The target was a DUF3173 domain-containing protein from Lactobacillales, and the sequence used may represent one domain of it.

Target sequence: MRTATYKDLMNLGFPEHTSRDIIREAKKIAVKKFEEARKVDHNAVQLSKSPFDNRRLGIAPAEIVEQLIGIPLSK

The binder was a 121-residue nanobody, which started as: QVQLVESGGGLVQPGGSLRLSCAASGFTLSSYLNTWVRQAPGKGPEWIATIDEDGNTRYADSTKGRFTISRDNAKNTLYLQMTSLKPEDTALYYCARYDLRKGGPNLMAYRGPGTQVTVSS

The site comprised helical target residues M10, N11, L12, T18, I22, E25 and Q67 to I69, along with loop residues G13 to P15 and G70 to P72. Numbering is sequential along each chain and follows no antibody scheme. All structures and changes in binding were computed, and none was checked by measurement. Each step was compared with the parent sequence, meaning the best design up to that point.

The first step, G104S in CDR3, was predicted to be affinity-neutral. Glycine had only grazed target E25 and L68, and serine grazed L68 alone. The added hydroxyl apparently found no useful partner at this edge of the site, and the parent sequence stayed as it was.

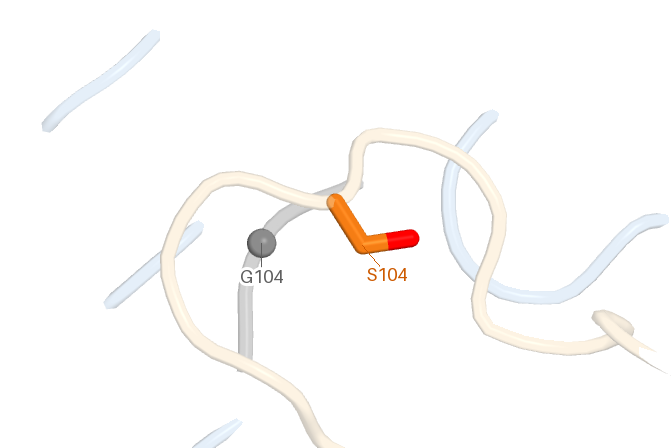
G104S, with the old binder laid onto the new pose and no target residue near enough to draw; close-ups show old side chains gray, new ones orange and target residues blue. Only one of the repeated predictions is pictured each time, with dashes for its possible hydrogen bonds; only those that persist from model to model count as bonds in the text.

With N34M in CDR1, modelled affinity was higher than that of the parent sequence. Neither residue made steady contact with the target, and binder L100 lost its packing against target P15, so the contacts did not explain the gain. Methionine may have suited the nanobody's own interior better than polar asparagine. N34M was carried forward.

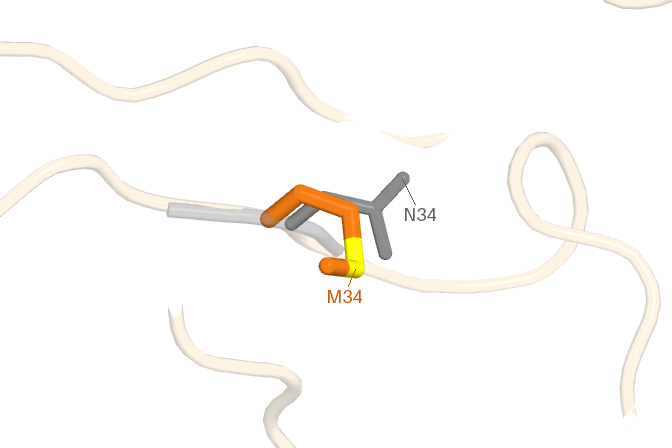
N34M, with no target residue close enough to be drawn.

For Y98V in CDR3, the predicted outcome was a loss of affinity. Tyrosine had rested against target F14 and I69 and hydrogen-bonded to the I69 backbone, whereas the variant could not be placed reliably. Valine is hydrophobic but short, and it probably failed to replace either the ring or its hydroxyl. Y98 was retained.

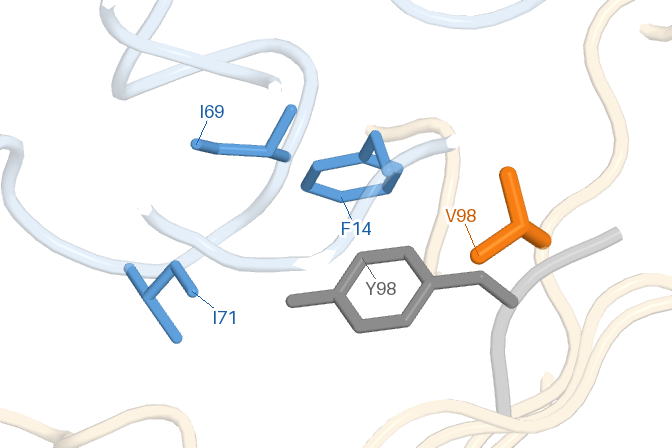
Y98V with target F14, I69 and I71.

D52E in CDR2 was computed to be an affinity-reducing substitution. Aspartate had no stable target contact to lose, and the glutamate variant had no dependable pose, which left the cause unclear. Extending the negative charge by a methylene group did not help, and the substitution was dropped.

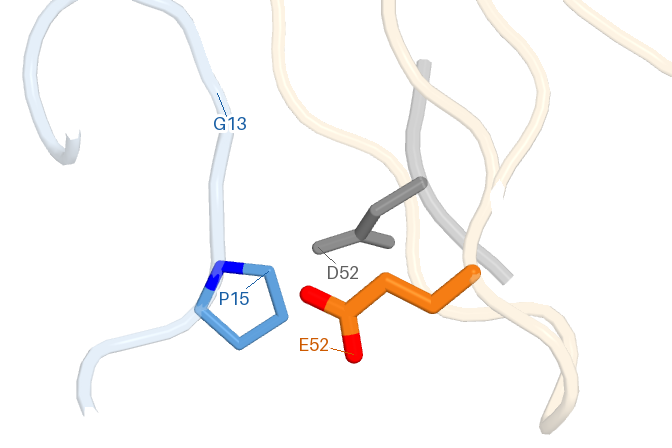
D52E with target G13 and P15.

The predicted affinity of R58L, also in CDR2, was far lower than that of the parent sequence. Arginine had hydrogen-bonded to the backbone of target M10 and lain against G13; with leucine, the binding geometry was uncertain. Exposed backbone plausibly called for a long hydrogen-bond donor, a role the leucine side chain cannot fill. R58 stayed.

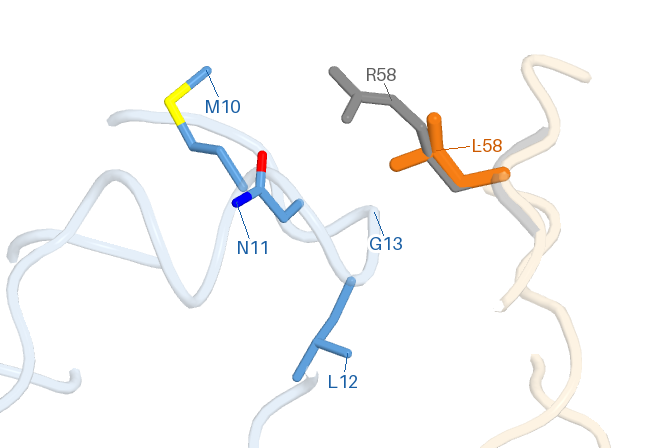
R58L laid onto the earlier design's pose, with target M10, N11, L12 and G13.

For Y98R, the prediction was a large loss of affinity. No reliable complex emerged to replace tyrosine's contacts with target F14 and I69. Arginine has reach and can donate hydrogen bonds, but its charge was probably a poor match for these nonpolar side chains. It was not adopted.

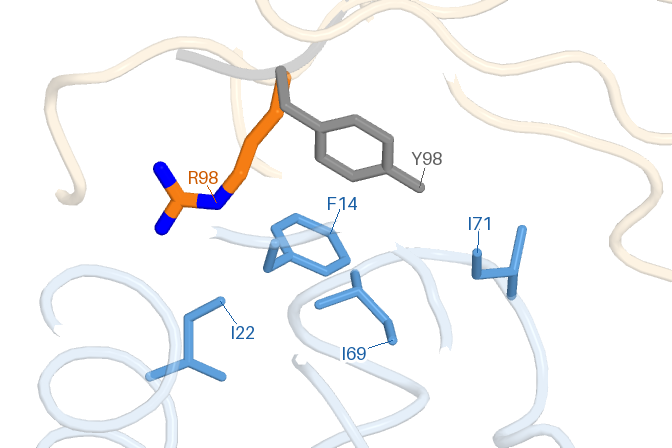
Y98R laid onto the earlier design's pose, with target F14, I22, I69 and I71.

Y98L was modelled as a strongly affinity-reducing substitution, and the variant had no well-defined pose. Leucine offered nonpolar bulk for target F14 and I69, but neither a flat ring nor a hydroxyl. As with valine, hydrophobicity alone appeared insufficient, and tyrosine remained.

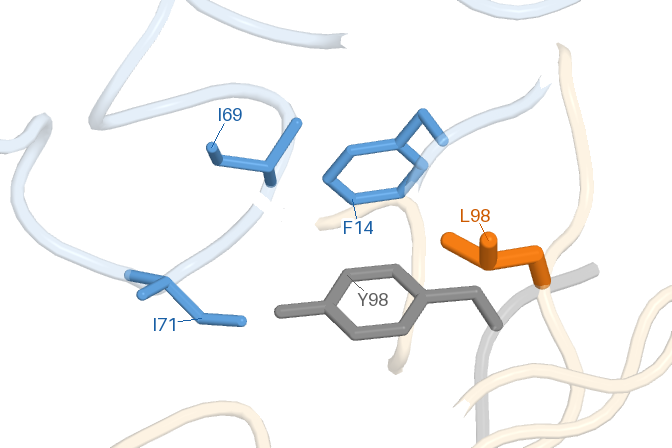
Y98L with target F14, I69 and I71.

With L33Y in CDR1, computed affinity was lower than the parent's. In that parent, leucine had packed against target F14 and P15, while the tyrosine variant's placement was uncertain. The larger, partly polar side chain may have fitted poorly against this target loop. L33 was kept.

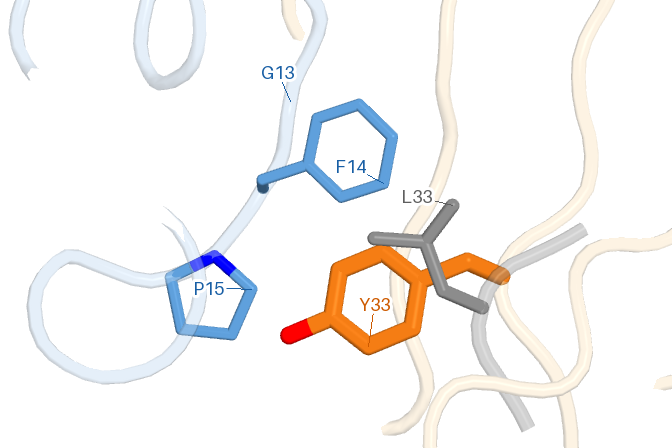
L33Y with target G13, F14 and P15.

For L33Q, the predicted outcome was a large loss of affinity. Leucine's packing against target F14 and P15 gave way to a complex that could not be modelled with confidence. Glutamine is fairly close to leucine in size, which suggested that polarity was a liability beside these nonpolar rings. The parent sequence was unchanged.

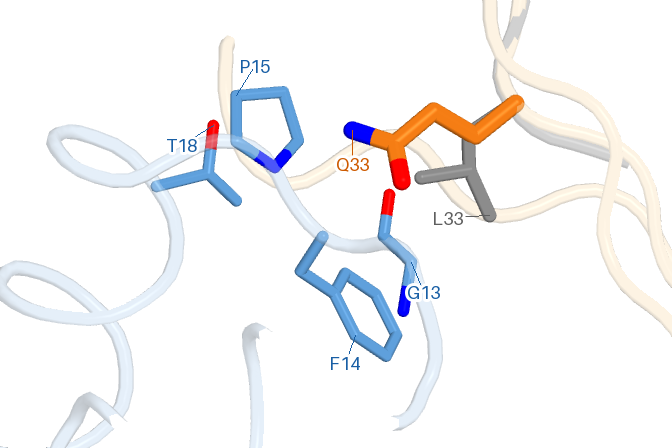
L33Q laid onto the earlier design's pose, with target G13, F14, P15 and T18.

P105L in CDR3 was affinity-neutral in the model. Proline had brushed target E25, I29 and L68, whereas leucine settled against I29. That firmer contact may have been too peripheral to matter, or offset by the loss of proline's rigidity. It was not carried forward.

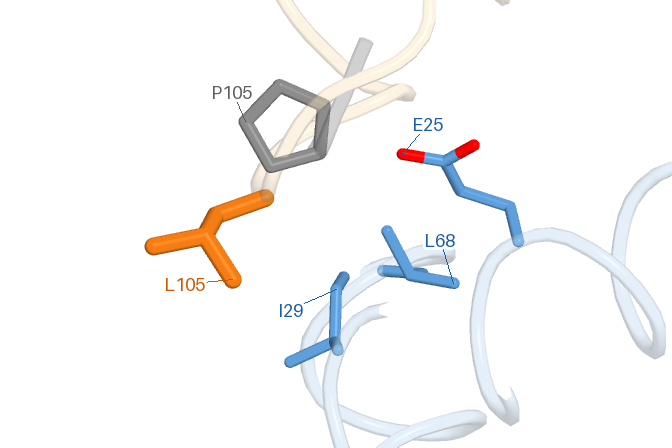
P105L with target E25, I29 and L68.

The expected affinity of R58N was far below that of the parent sequence. Arginine's contacts with target M10 and G13 had no reliably modelled replacement. Asparagine can donate a hydrogen bond but was probably too short to reach the M10 backbone. Together with R58L, this pointed to arginine's length, charge or both, and R58 was retained.

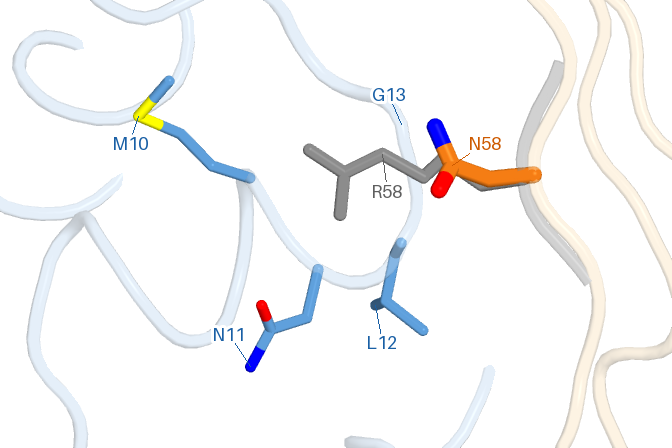
R58N laid onto the earlier design's pose, with target M10, N11, L12 and G13.

For D52Q+G104S, the predicted outcome was a gain of affinity. Where aspartate had made no lasting contact, binder Q52 hydrogen-bonded to the backbone of target G13 and packed against P15. Binder S104 only skimmed target L68, while glycine had skimmed E25 as well. Since G104S had been neutral in an earlier parent, D52Q was the likelier contributor, although it was never tested alone. Glutamine has glutamate's reach but is uncharged and can donate to a backbone carbonyl, which could explain the contrast with D52E. Both substitutions entered the parent sequence.

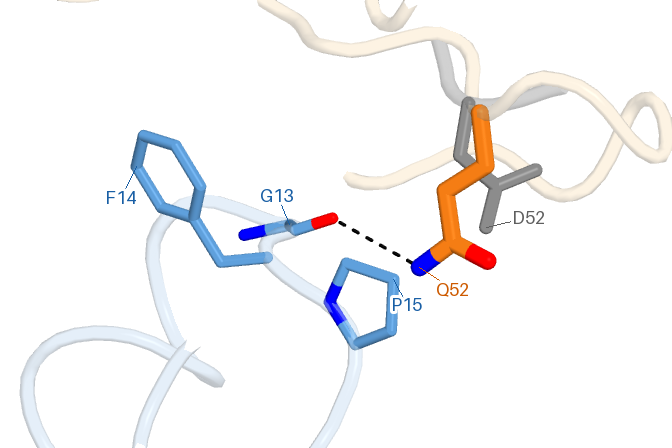
D52Q with target G13, F14 and P15.

T50W in CDR2 was predicted to be strongly affinity-reducing. Threonine had hydrogen-bonded to the backbone of target L12 and sat against G13, and no trustworthy pose was found with tryptophan. Such a close approach to the target's main chain probably left no room for an indole ring. T50 stayed.

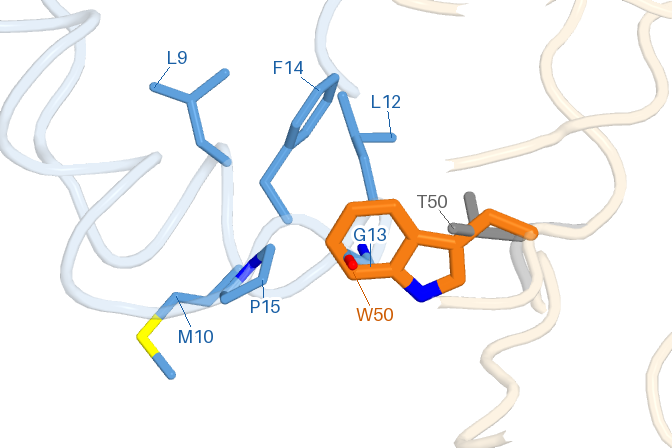
T50W laid onto the earlier design's pose, with target L9, M10 and L12 to P15.

With M108L in CDR3, modelled affinity was far lower than the parent's. Methionine had lain against target G70, whereas leucine made only glancing contact with L68, and binder L100 also lost its packing against target F14. A flexible, unbranched chain may have followed the surface at G70 in a way that branched leucine could not. M108 was kept.

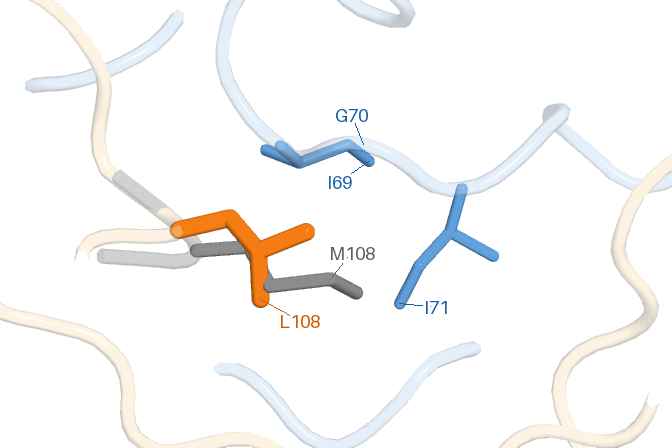
M108L with target I69, G70 and I71.

For L33H, the computed outcome was a large loss of affinity. Leucine had packed against target F14, but histidine merely grazed P15. Like tyrosine and glutamine, it changed the shape and added polarity where an aliphatic side chain seemed to fit best. The substitution was discarded.

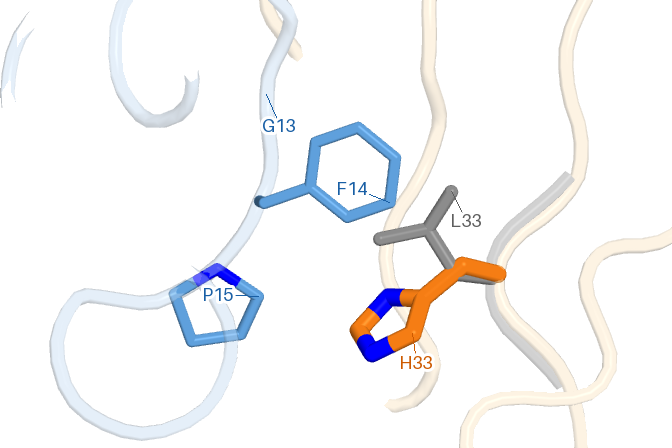
L33H with target G13, F14 and P15.

N106V in CDR3 was an affinity-reducing substitution in the prediction. Asparagine had lightly touched target Q67 and L68, and valine held no steady contact. Those light contacts offered only a weak explanation; beta-branched valine may also have disfavored the binder loop's conformation. N106 remained.

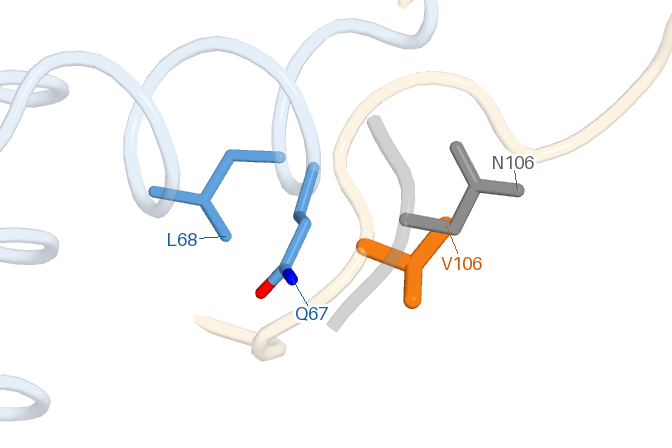
N106V with target Q67 and L68.

The predicted affinity of neighboring L107S was lower than that of the parent sequence. Leucine had packed against target I22 and L68, with a main-chain hydrogen bond to the L68 backbone, and serine kept none of this. Binder M108 also shifted from target G70 to L68. The leucine side chain probably held this stretch of CDR3 where its backbone could pair with the target's, and it was retained.

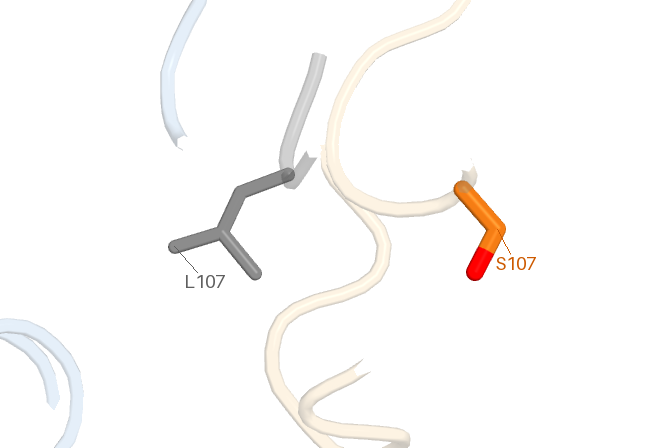
L107S, with the old binder laid onto the new pose and no target residue near enough to draw.

For L100F in CDR3, the predicted outcome was a gain of affinity. Phenylalanine preserved leucine's packing against target F14 and T18 and extended it to I22. The larger ring appeared to cover more of the mostly nonpolar surface where the target's loop met its helix. L100F was carried forward.

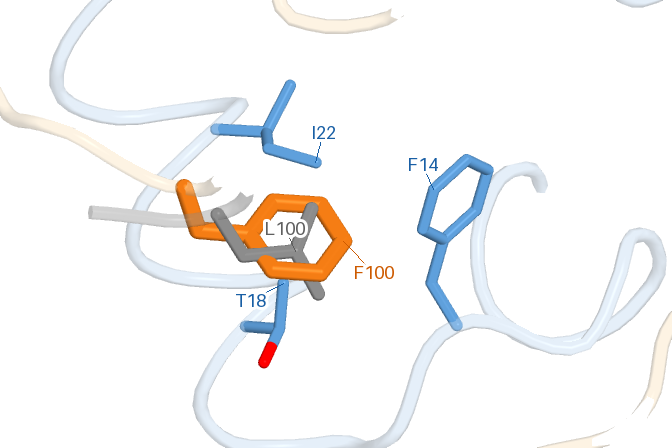
L100F with target F14, T18 and I22.

Y98A was computed to be strongly affinity-reducing. Alanine lost the packing against target F14 and I69 and the hydrogen bond to the I69 backbone. Binder L107 moved from target I22 and L68 onto F14, and its backbone hydrogen bond switched from L68 to I69. CDR3 seemed to slide toward the space left by the ring without making up for it, and Y98 was kept.

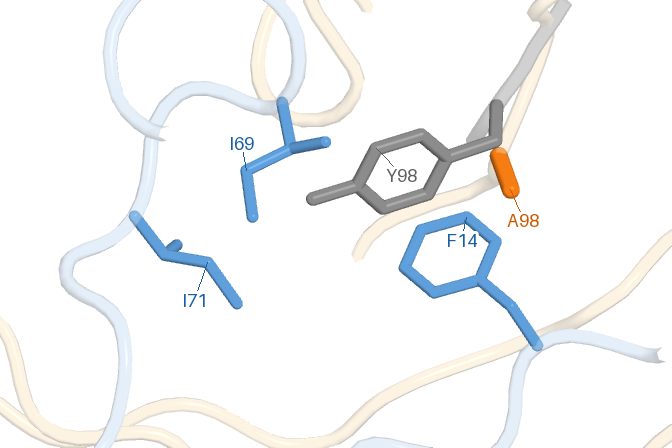
Y98A with target F14, I69 and I71.

The best design overall was N34M+D52Q+L100F+G104S, which had a confidently modelled interface and ranked far above the start in predicted binding.

Final sequence: QVQLVESGGGLVQPGGSLRLSCAASGFTLSSYLMTWVRQAPGKGPEWIATIQEDGNTRYADSTKGRFTISRDNAKNTLYLQMTSLKPEDTALYYCARYDFRKGSPNLMAYRGPGTQVTVSS

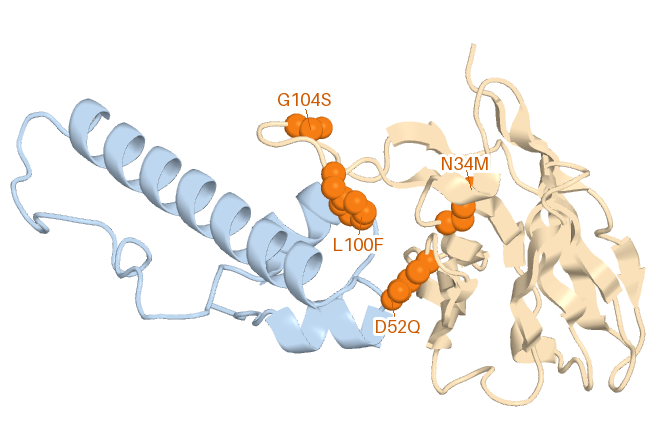
The whole final complex, with the target pale blue, the binder pale orange and side chains that differ from the start as orange spheres.

The predictions favored a binder that covered the target's nonpolar patch while hydrogen-bonding to the backbone around it. In CDR3, that meant tyrosine at 98 against target F14 and I69, phenylalanine at 100 across F14, T18 and I22, leucine at 107 against I22 and L68, and methionine at 108 over G70. In CDR1, they preferred leucine at 33 beside target F14, and methionine at 34 despite its lack of direct contact. CDR2 was best served by polar side chains of suitable length: small T50 for the backbone of target L12, neutral Q52 for that of G13, and long R58 for that of M10. Binder framework residues also contributed contacts, V37 with target I71, P45 with P72, and W47 with L12 and I71, but were never varied.

Binder positions 104 and 105 tolerated the substitutions tried, with no predicted benefit from either alone. The predictions disfavored aliphatic or positively charged replacements at 98, polar or aromatic ones at 33, bulk at 50, glutamate at 52, shorter side chains at 58, valine at 106 and serine at 107. At 108, even the usually conservative exchange of methionine for leucine carried a large predicted cost.